# Substitutions in a minibinder against a Chitinophagaceae lipoprotein-sorting protein

The target was an outer membrane lipoprotein-sorting protein from Chitinophagaceae, possibly a single domain of it.

Target sequence: MISTMKTLKTIFAAALTMVSFAAAAQSTDEVVSKYVAAMGGAEKLASLKTVKMEGNINTQGVDVGVTITKKHLVGMRLDLEIMGTSNFQIATPTKGWVFMPVMQQTEPQEMEAEQLKSVQSQLDVHGSLFNYKEKGYTLVAEGTEKIDGKDAHKLKLTKDGKEVNYFVDAASGYIVRTTTKINAQGTEMVVENNYGDYKKNAEGFVFPYTNTNSQGVITFDKISANVAVDDKIFSN

Starting minibinder, 84 residues: SNNNPNSLAGRLVKAIKYVAKNLDKLTDEEAIKIIRDVLAGHGASLTDVFFKELLDAIKDAPGDDQILRAFAEVIALFFGGAFQ

In silico complex, binder last:
């Protein structure tokens, strides 16, 4: 026969377990909801069709002009102005090209299939956390960590054996860091991007205006949303 | 300036400058392998045509530190995950 003390301990332990599961599930849903709200809400975020980001980075003693142009699920174009030359990368769902005249290339080179696959998620201008289930992602909460003395929720996003960790600031709801592990030639490396200077652009959409990574700080001077983008910029 | 020697750009600068300084001691295959190995360590899969073009560009400006750094940076920015 179970004693009153053992029965009470069992009920208390079960209640604590259920509270912990509910808190973890609520934390995941609440973190994503807070992120979506911080980015302007689901309707605003879903209304984003094109993005053009103009900025710069100085890295390895070289000043680089940066322009990123995206049309949702149609294409992206990355333009790098280096030493008076224009260099580009284009990606679409099916093809990509790289052209680097700074290296005396005379015509664009088509991307290999694996390289093209590595950039496909960037065609999604809403971000992978927005409607992540419908996009086929699994998202798992992995606790809270300090970033610059502030609490951030760690979320692990996975699809097709690939993972990205998102760090969402607990107070703001902004994504402040992403990390991805690369395992090539028996060496594991982490690619880390840190996002800051979140603010509304002229059209009222929220964007991070800085990205700090191992190569330096990318700073955007101008981000335009829903401007006209000719699909031909995504062809070669 | 952002001269992180452990970034993809920093590792590429080192590899490209090493190849540039040792062109008389390296076969083309050896020179390409040095640079290819850095990129492969970051998960970049690039063609033989790409590496031949890069080596030719290095041979055209082996003593130009600024241009060699520009080669490393354009490659690292396109393939190093900075815009993901």

The site consisted mainly of β-strands bearing hydrophobic residues such as Ile57, Val64, Leu80 and Val98, together with loops containing Gln60, Met83, Met100 to Glu112, and Gln215. All structures and outcomes here were computed rather than measured, and real binding may differ. Each variant was built on and compared with the running best, initially the starting design.

## 1. A57W

A57W was predicted to underperform the running best by a wide margin. Binder Ala57, in helix 3, had rested against target Met103, whereas the variant could not be placed reliably on the target. The bulky, rigid indole may not have fitted beside this loop. Alanine was retained.

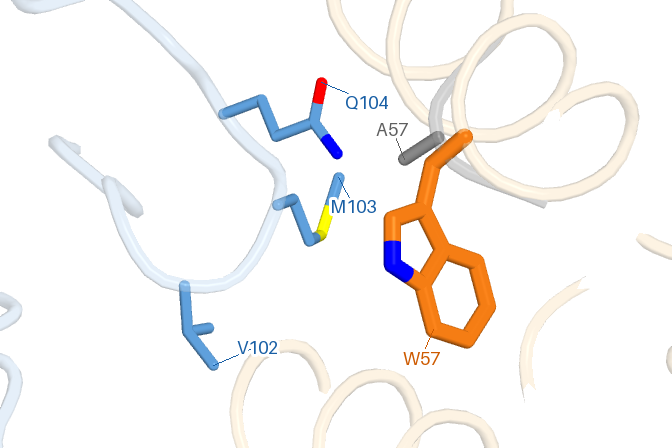
A57W laid onto the earlier design's pose near target Val102, Met103 and Gln104, with the old side chain gray, the new one orange and target residues blue. Throughout, dashed lines are the polar contacts of just the one model drawn; the text follows the consensus of the predictions, so the two can differ.

## 2. L54V and V74Q

The modelled interface after L54V and V74Q was plausibly far less stable. Binder Leu54 (helix 3) had contacted target Met103, and binder Val74 (helix 4) had nestled among target Ile82, Asn87, Met100 and Val102. No dependable binding arrangement emerged for the variant. Shortening the leucine or burying a polar amide could each have been responsible, and both substitutions were discarded.

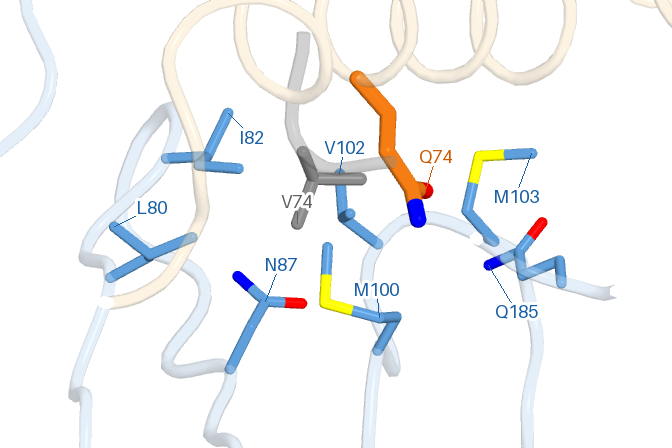
V74Q among target Ile82, Asn87, Met100 and Val102.

## 3. I67K

I67K was predicted to be a likely improvement and was carried forward. In binder helix 4, lysine lay against target Met83 as isoleucine had, while a hydrogen bond from binder Glu73 to target Thr59 disappeared. These contacts did not explain the gain, although lysine can pack with its aliphatic stem while exposing its charge to water.

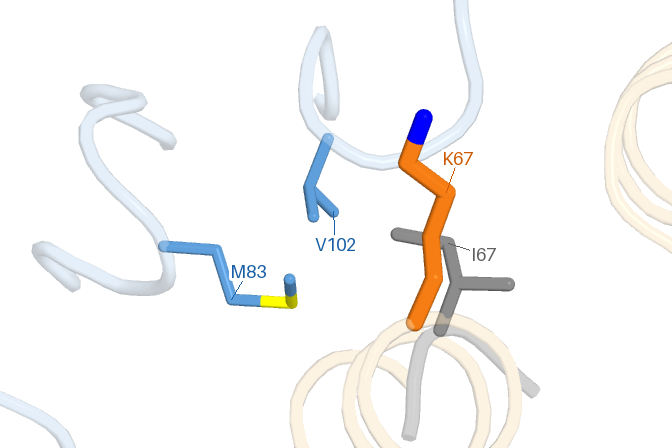
I67K near target Met83 and Val102.

## 4. S1L and L77N

For this binder, S1L with L77N was expected to hinder binding severely. The binder's N-terminal Ser1 had touched target Asn58, and its Leu77 (helix 4) had covered target Ile57, Val64 and Leu80. The variant had no well-defined placement and was dropped. A polar asparagine on this hydrophobic patch seemed the likelier cause, but neither substitution was tested alone.

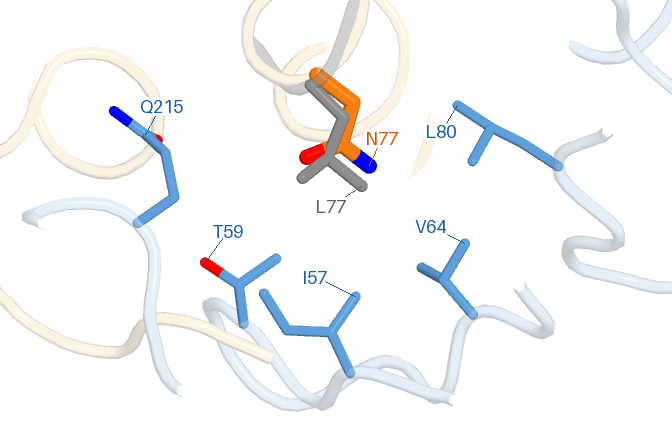
L77N laid onto the earlier design's pose near target Ile57, Val64 and Leu80.

## 5. S7N and G81F

Against the running best, S7N with G81F was predicted to underperform. Both lay in binder loops. Asn7 preserved contact with target Ser214 and Gln215 and added a hydrogen bond to the Ser214 backbone. Binder Phe81 met target Asn211, Asn213, Gln215 and Ile218 but lacked glycine's backbone hydrogen bond to target Asn193. Nearby, binder Phe83 lost target Val66, and binder Gln84 lost its backbone bond to target Tyr195. The added ring may have displaced the binder's tail. Neither substitution was kept.

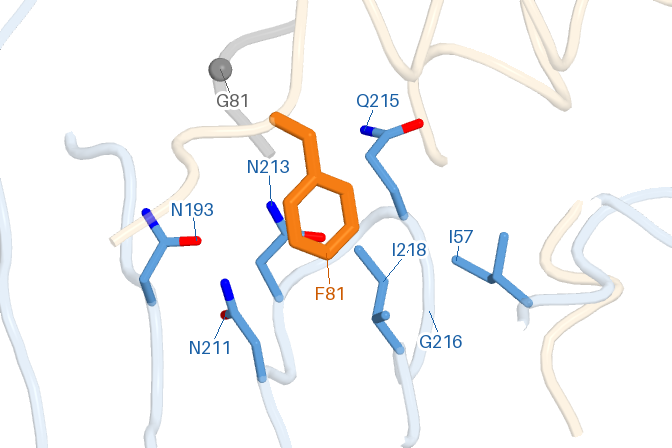
G81F among target Asn193, Asn211, Asn213, Gln215 and Ile218.

## 6. N4D and A70R

After N4D and A70R, the computed interface was plausibly much less stable. In the binder's N-terminal loop, Asp4 lost the backbone hydrogen bond that asparagine had made to target Gln60. In binder helix 4, Ala70 had touched target Ile82 and Met83, whereas arginine reached only Met83. Binder Ser7, Ala9 and Val13 also lost contacts while Arg11 and Ser45 gained others, suggesting a shift away from the target's Gln60 loop. The pair was set aside.

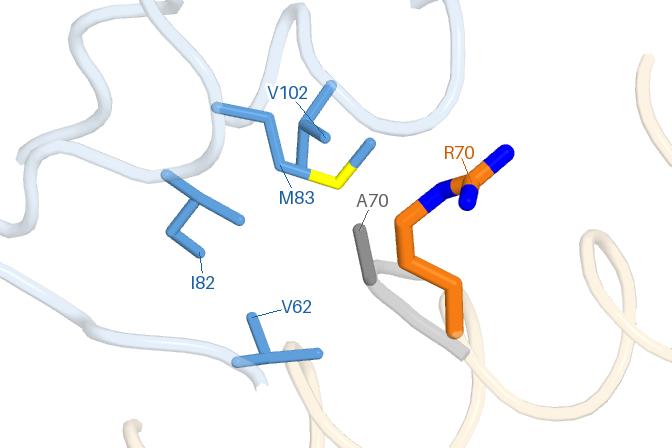
A70R near target Val62, Ile82, Met83 and Val102.

## 7. T47S and A82S

T47S with A82S was likely a wash in the prediction. At binder loop position 47, threonine had grazed target Gln109 and Glu112, and serine grazed only Glu112. In the binder's tail, Ser82 kept alanine's backbone hydrogen bond to target Asn211 and added one to Asn213, without evident net benefit. The running best was unchanged.

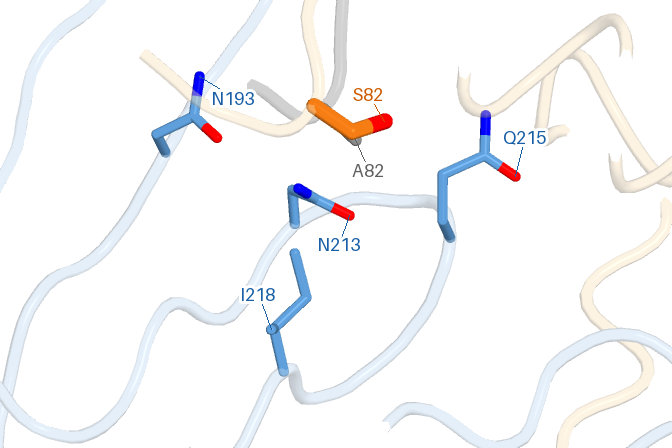
A82S near target Asn193, Asn213, Gln215 and Ile218.

## 8. V13L and S45Q

For this binder, V13L with S45Q was expected to be binding-neutral. Binder Val13 (helix 1) had contacted target Gln60, and binder Ser45 (a loop) had contacted target Glu112. Neither replacement engaged the target consistently, suggesting that those contacts contributed little. The pair was not adopted.

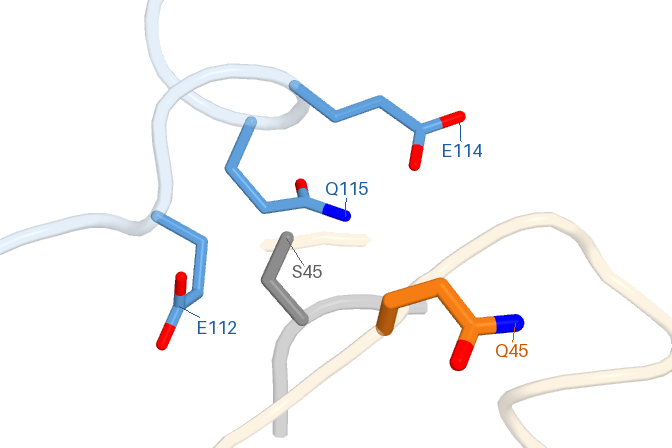
S45Q near target Glu112, Glu114 and Gln115.

## 9. V49K and A61N

V49K with A61N was predicted to outperform the running best, and both were carried forward. Binder Val49 (helix 3) had only brushed target Gln109, whereas lysine formed a salt bridge with target Glu107. Binder Ala61, in a loop, had lacked a stable partner, whereas asparagine hydrogen-bonded to target Gln104. Some packing shifted elsewhere. Giving this polar target loop complementary partners probably helped, although the two contributions were not separated.

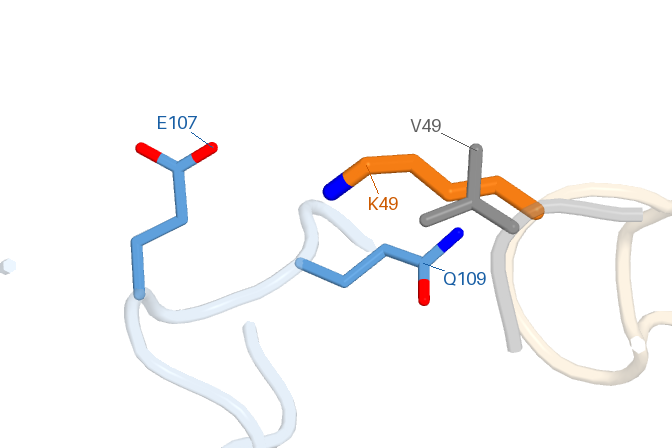
V49K near target Glu107 and Gln109.

## 10. Q66R

The modelled interface after Q66R was plausibly as stable as before. In binder helix 4, glutamine and arginine both leaned on target Met83, and the added charge found no partner. Glutamine was retained.

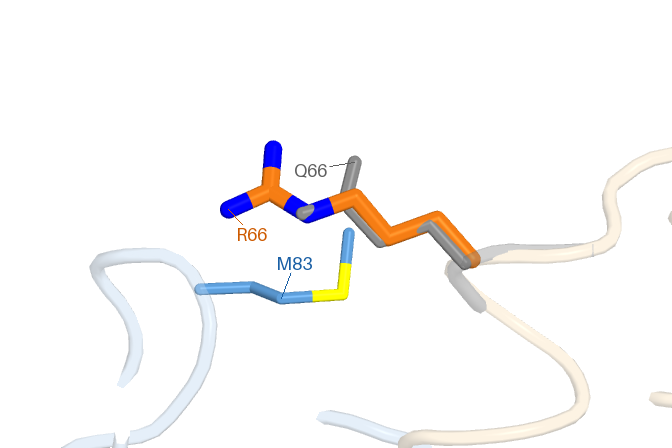
Q66R beside target Met83.

## 11. T47S and E73V

T47S with E73V was computed to be a likely improvement, and both were kept. Binder loop residue 47 remained in marginal contact with target Gln109 and Glu112. In binder helix 4, Val73 preserved glutamate's packing against target Thr59 and Val62 and extended it to Gln60. Among other shifts, binder Gln66 gained a hydrogen bond to the target Gly61 backbone, while binder Asn3 lost its bonds to that loop. Valine probably suited this partly nonpolar surface better than a carboxylate. The neutral result of variant 7, which included T47S, pointed toward E73V without isolating it.

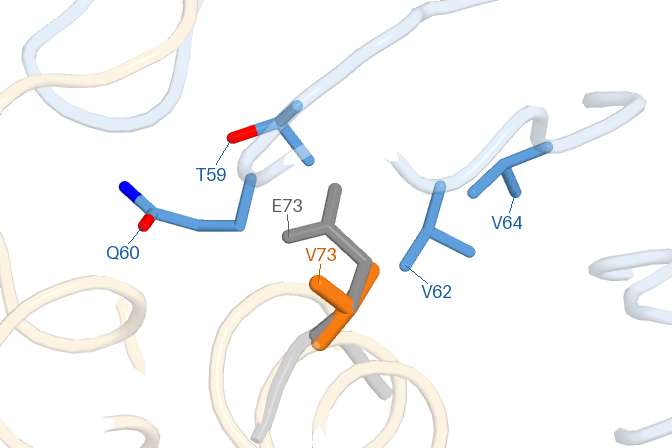
E73V near target Thr59, Gln60, Val62 and Val64.

## 12. L46H

For this binder, L46H was predicted to be binding-neutral. Leu46, in a binder loop, had scarcely reached target Glu112, and histidine made no lasting contact. Rearrangements elsewhere, including a hydrogen bond from binder Glu53 to target Gln105, brought no net advantage. Leucine stayed.

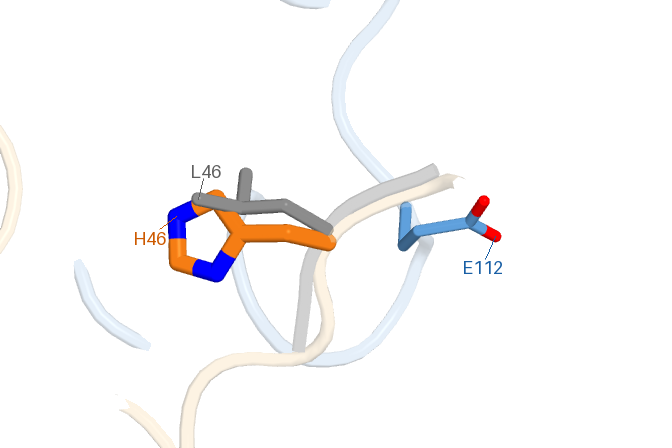
L46H near target Glu112.

## 13. H42Y and A57E

H42Y with A57E was predicted to match the running best. Tyrosine, like histidine, lay against target Met189 from binder helix 2. Glutamate, like alanine, contacted target Met103 and Gln104 from helix 3, although binder Asp60 and Asn61 lost their hydrogen bonds to Gln104. Binder position 57 thus appeared to accommodate a flexible side chain more readily than tryptophan. Neither substitution was carried forward.

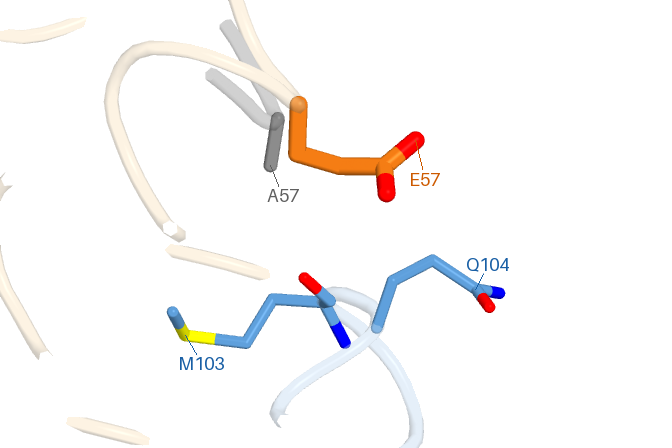
A57E beside target Met103 and Gln104.

## 14. D37E

The computed interface after D37E was plausibly no more or less stable. In binder helix 2, either acid only skimmed target Gln185, so the extra methylene apparently offered nothing. Aspartate was retained.

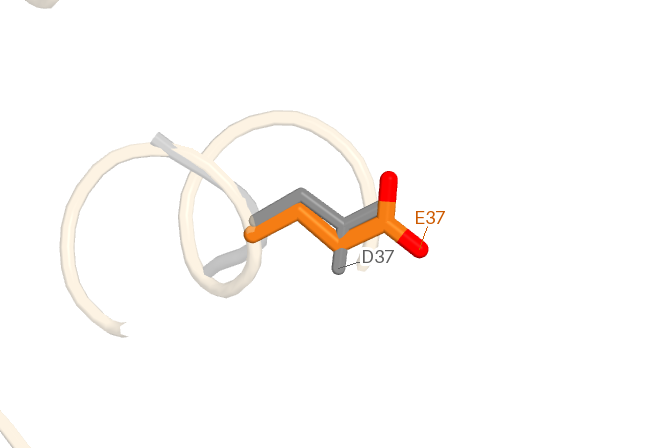
D37E, with no target residue close enough to be drawn.

## 15. A9P

A9P was predicted to be a likely wash and was not kept. Binder Ala9 (helix 1) had contacted target Gln60 and made a backbone hydrogen bond to target Gln215. Proline, which has no amide hydrogen, lost that bond but packed against both residues. A new backbone bond from binder Ala76 to target Gln215 may have compensated.

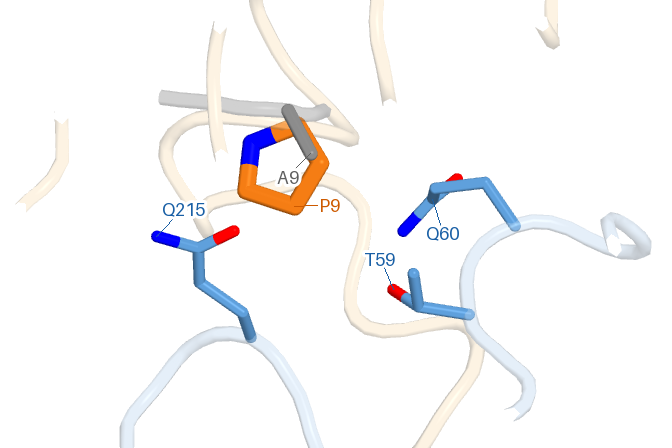
A9P near target Thr59, Gln60 and Gln215.

## 16. S1A and F71W

For this binder, S1A with F71W was expected to leave binding about the same. The binder's first residue remained loosely associated with target Ser214 to Gly216. In binder helix 4, Trp71 kept phenylalanine's contacts with target Val102 and Met103 and added a hydrogen bond to the Val102 backbone. Binder residues 45 to 47 gained contacts, but Asp60 and Asn61 lost their bonds to target Gln104, possibly offsetting the gains. The pair was not adopted.

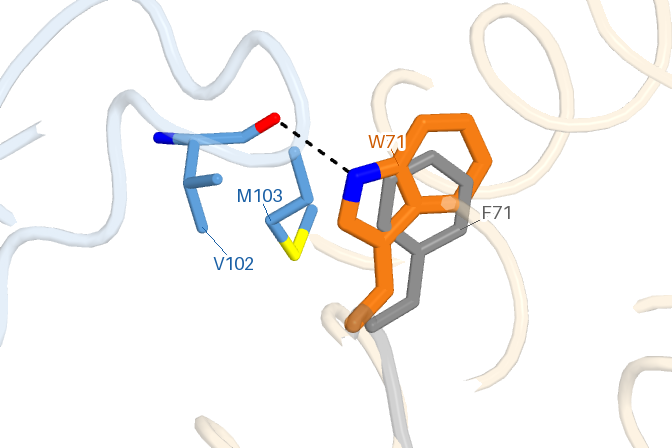
F71W beside target Val102 and Met103.

## 17. L46A

L46A was predicted to perform on a par with the running best. Alanine, like leucine, made only glancing contact with target Glu112. Together with L46H, this suggested that the side chain at this binder loop position mattered little. Leucine was again retained.

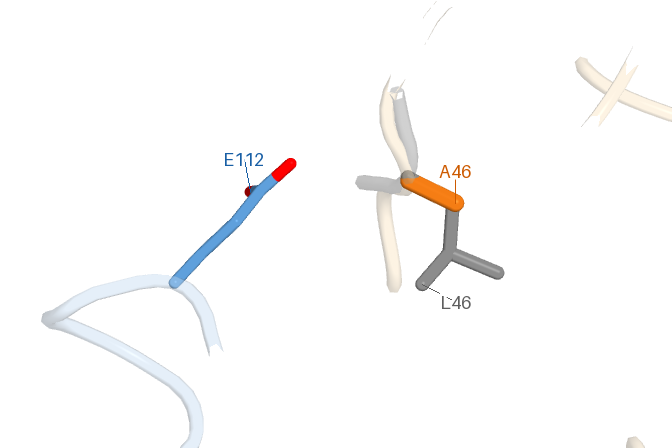
L46A near target Glu112.

## 18. N2D

The modelled interface after N2D was plausibly as stable as before. In the binder's N-terminal loop, Asp2 kept asparagine's backbone hydrogen bonds to target Thr59 and Gln60, added one to target Asn58 and touched target Gly216. Binder Asn3 and Asn4 also gained hydrogen bonds. The additions may merely have replaced bonds to water, and the substitution was not kept.

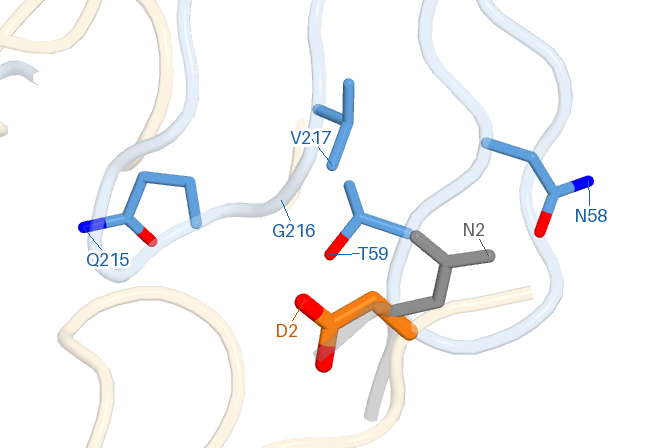
N2D near target Asn58, Thr59 and Gly216.

## The best design and the target's preferences

The best design was variant 11, which carried T47S, V49K, A61N, I67K and E73V. It was predicted to be far better than the starting design, with a confidently modelled interface.

Final sequence: SNNNPNSLAGRLVKAIKYVAKNLDKLTDEEAIKIIRDVLAGHGASLSDKFFKELLDAIKDNPGDDQKLRAFAVVIALFFGGAFQ

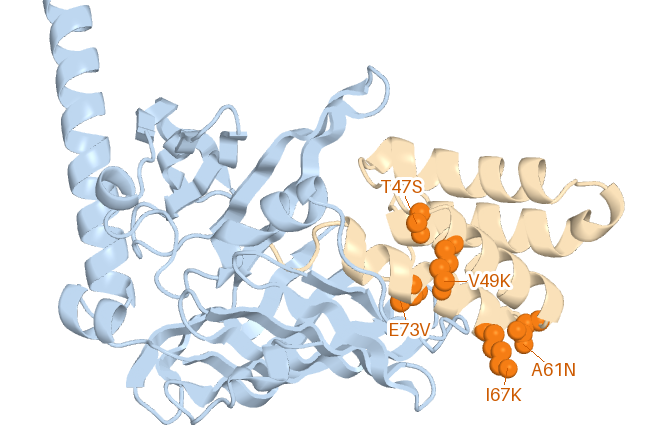
The final complex, with the target pale blue, the binder pale orange and side chains that differ from the start as orange spheres.

The predictions favored a hydrophobic core formed by binder helix 4 and the tail. Aliphatic Val74 and Leu77 and aromatic Phe78, Phe79 and Phe83 covered the target's strands, while binder Phe50, Leu54, Phe71 and Ile75 gathered around target Met103. Several of these positions were never varied, so their roles were inferred from contacts alone. The tail also bonded through its backbone to target Asn193, Tyr195, Asn211 and Asn213, an arrangement that glycine at binder position 81 appeared to suit.

Around this core, the predictions favored binder Lys49 facing target Glu107 together with binder Asn61 facing target Gln104, binder Lys67 beside target Met83, and a small nonpolar Val73 (introduced with Ser47) against target Thr59 and Val62. Substitutions at peripheral binder positions such as 37, 45 and 46 made little difference, and extra hydrogen bonds did not reliably help.

The predictions disfavored tryptophan at binder position 57. They also disfavored variants with polar amides at 74 or 77, or large side chains at 70 or 81, although the accompanying substitutions (L54V, S1L, N4D and S7N, respectively) may have shared responsibility.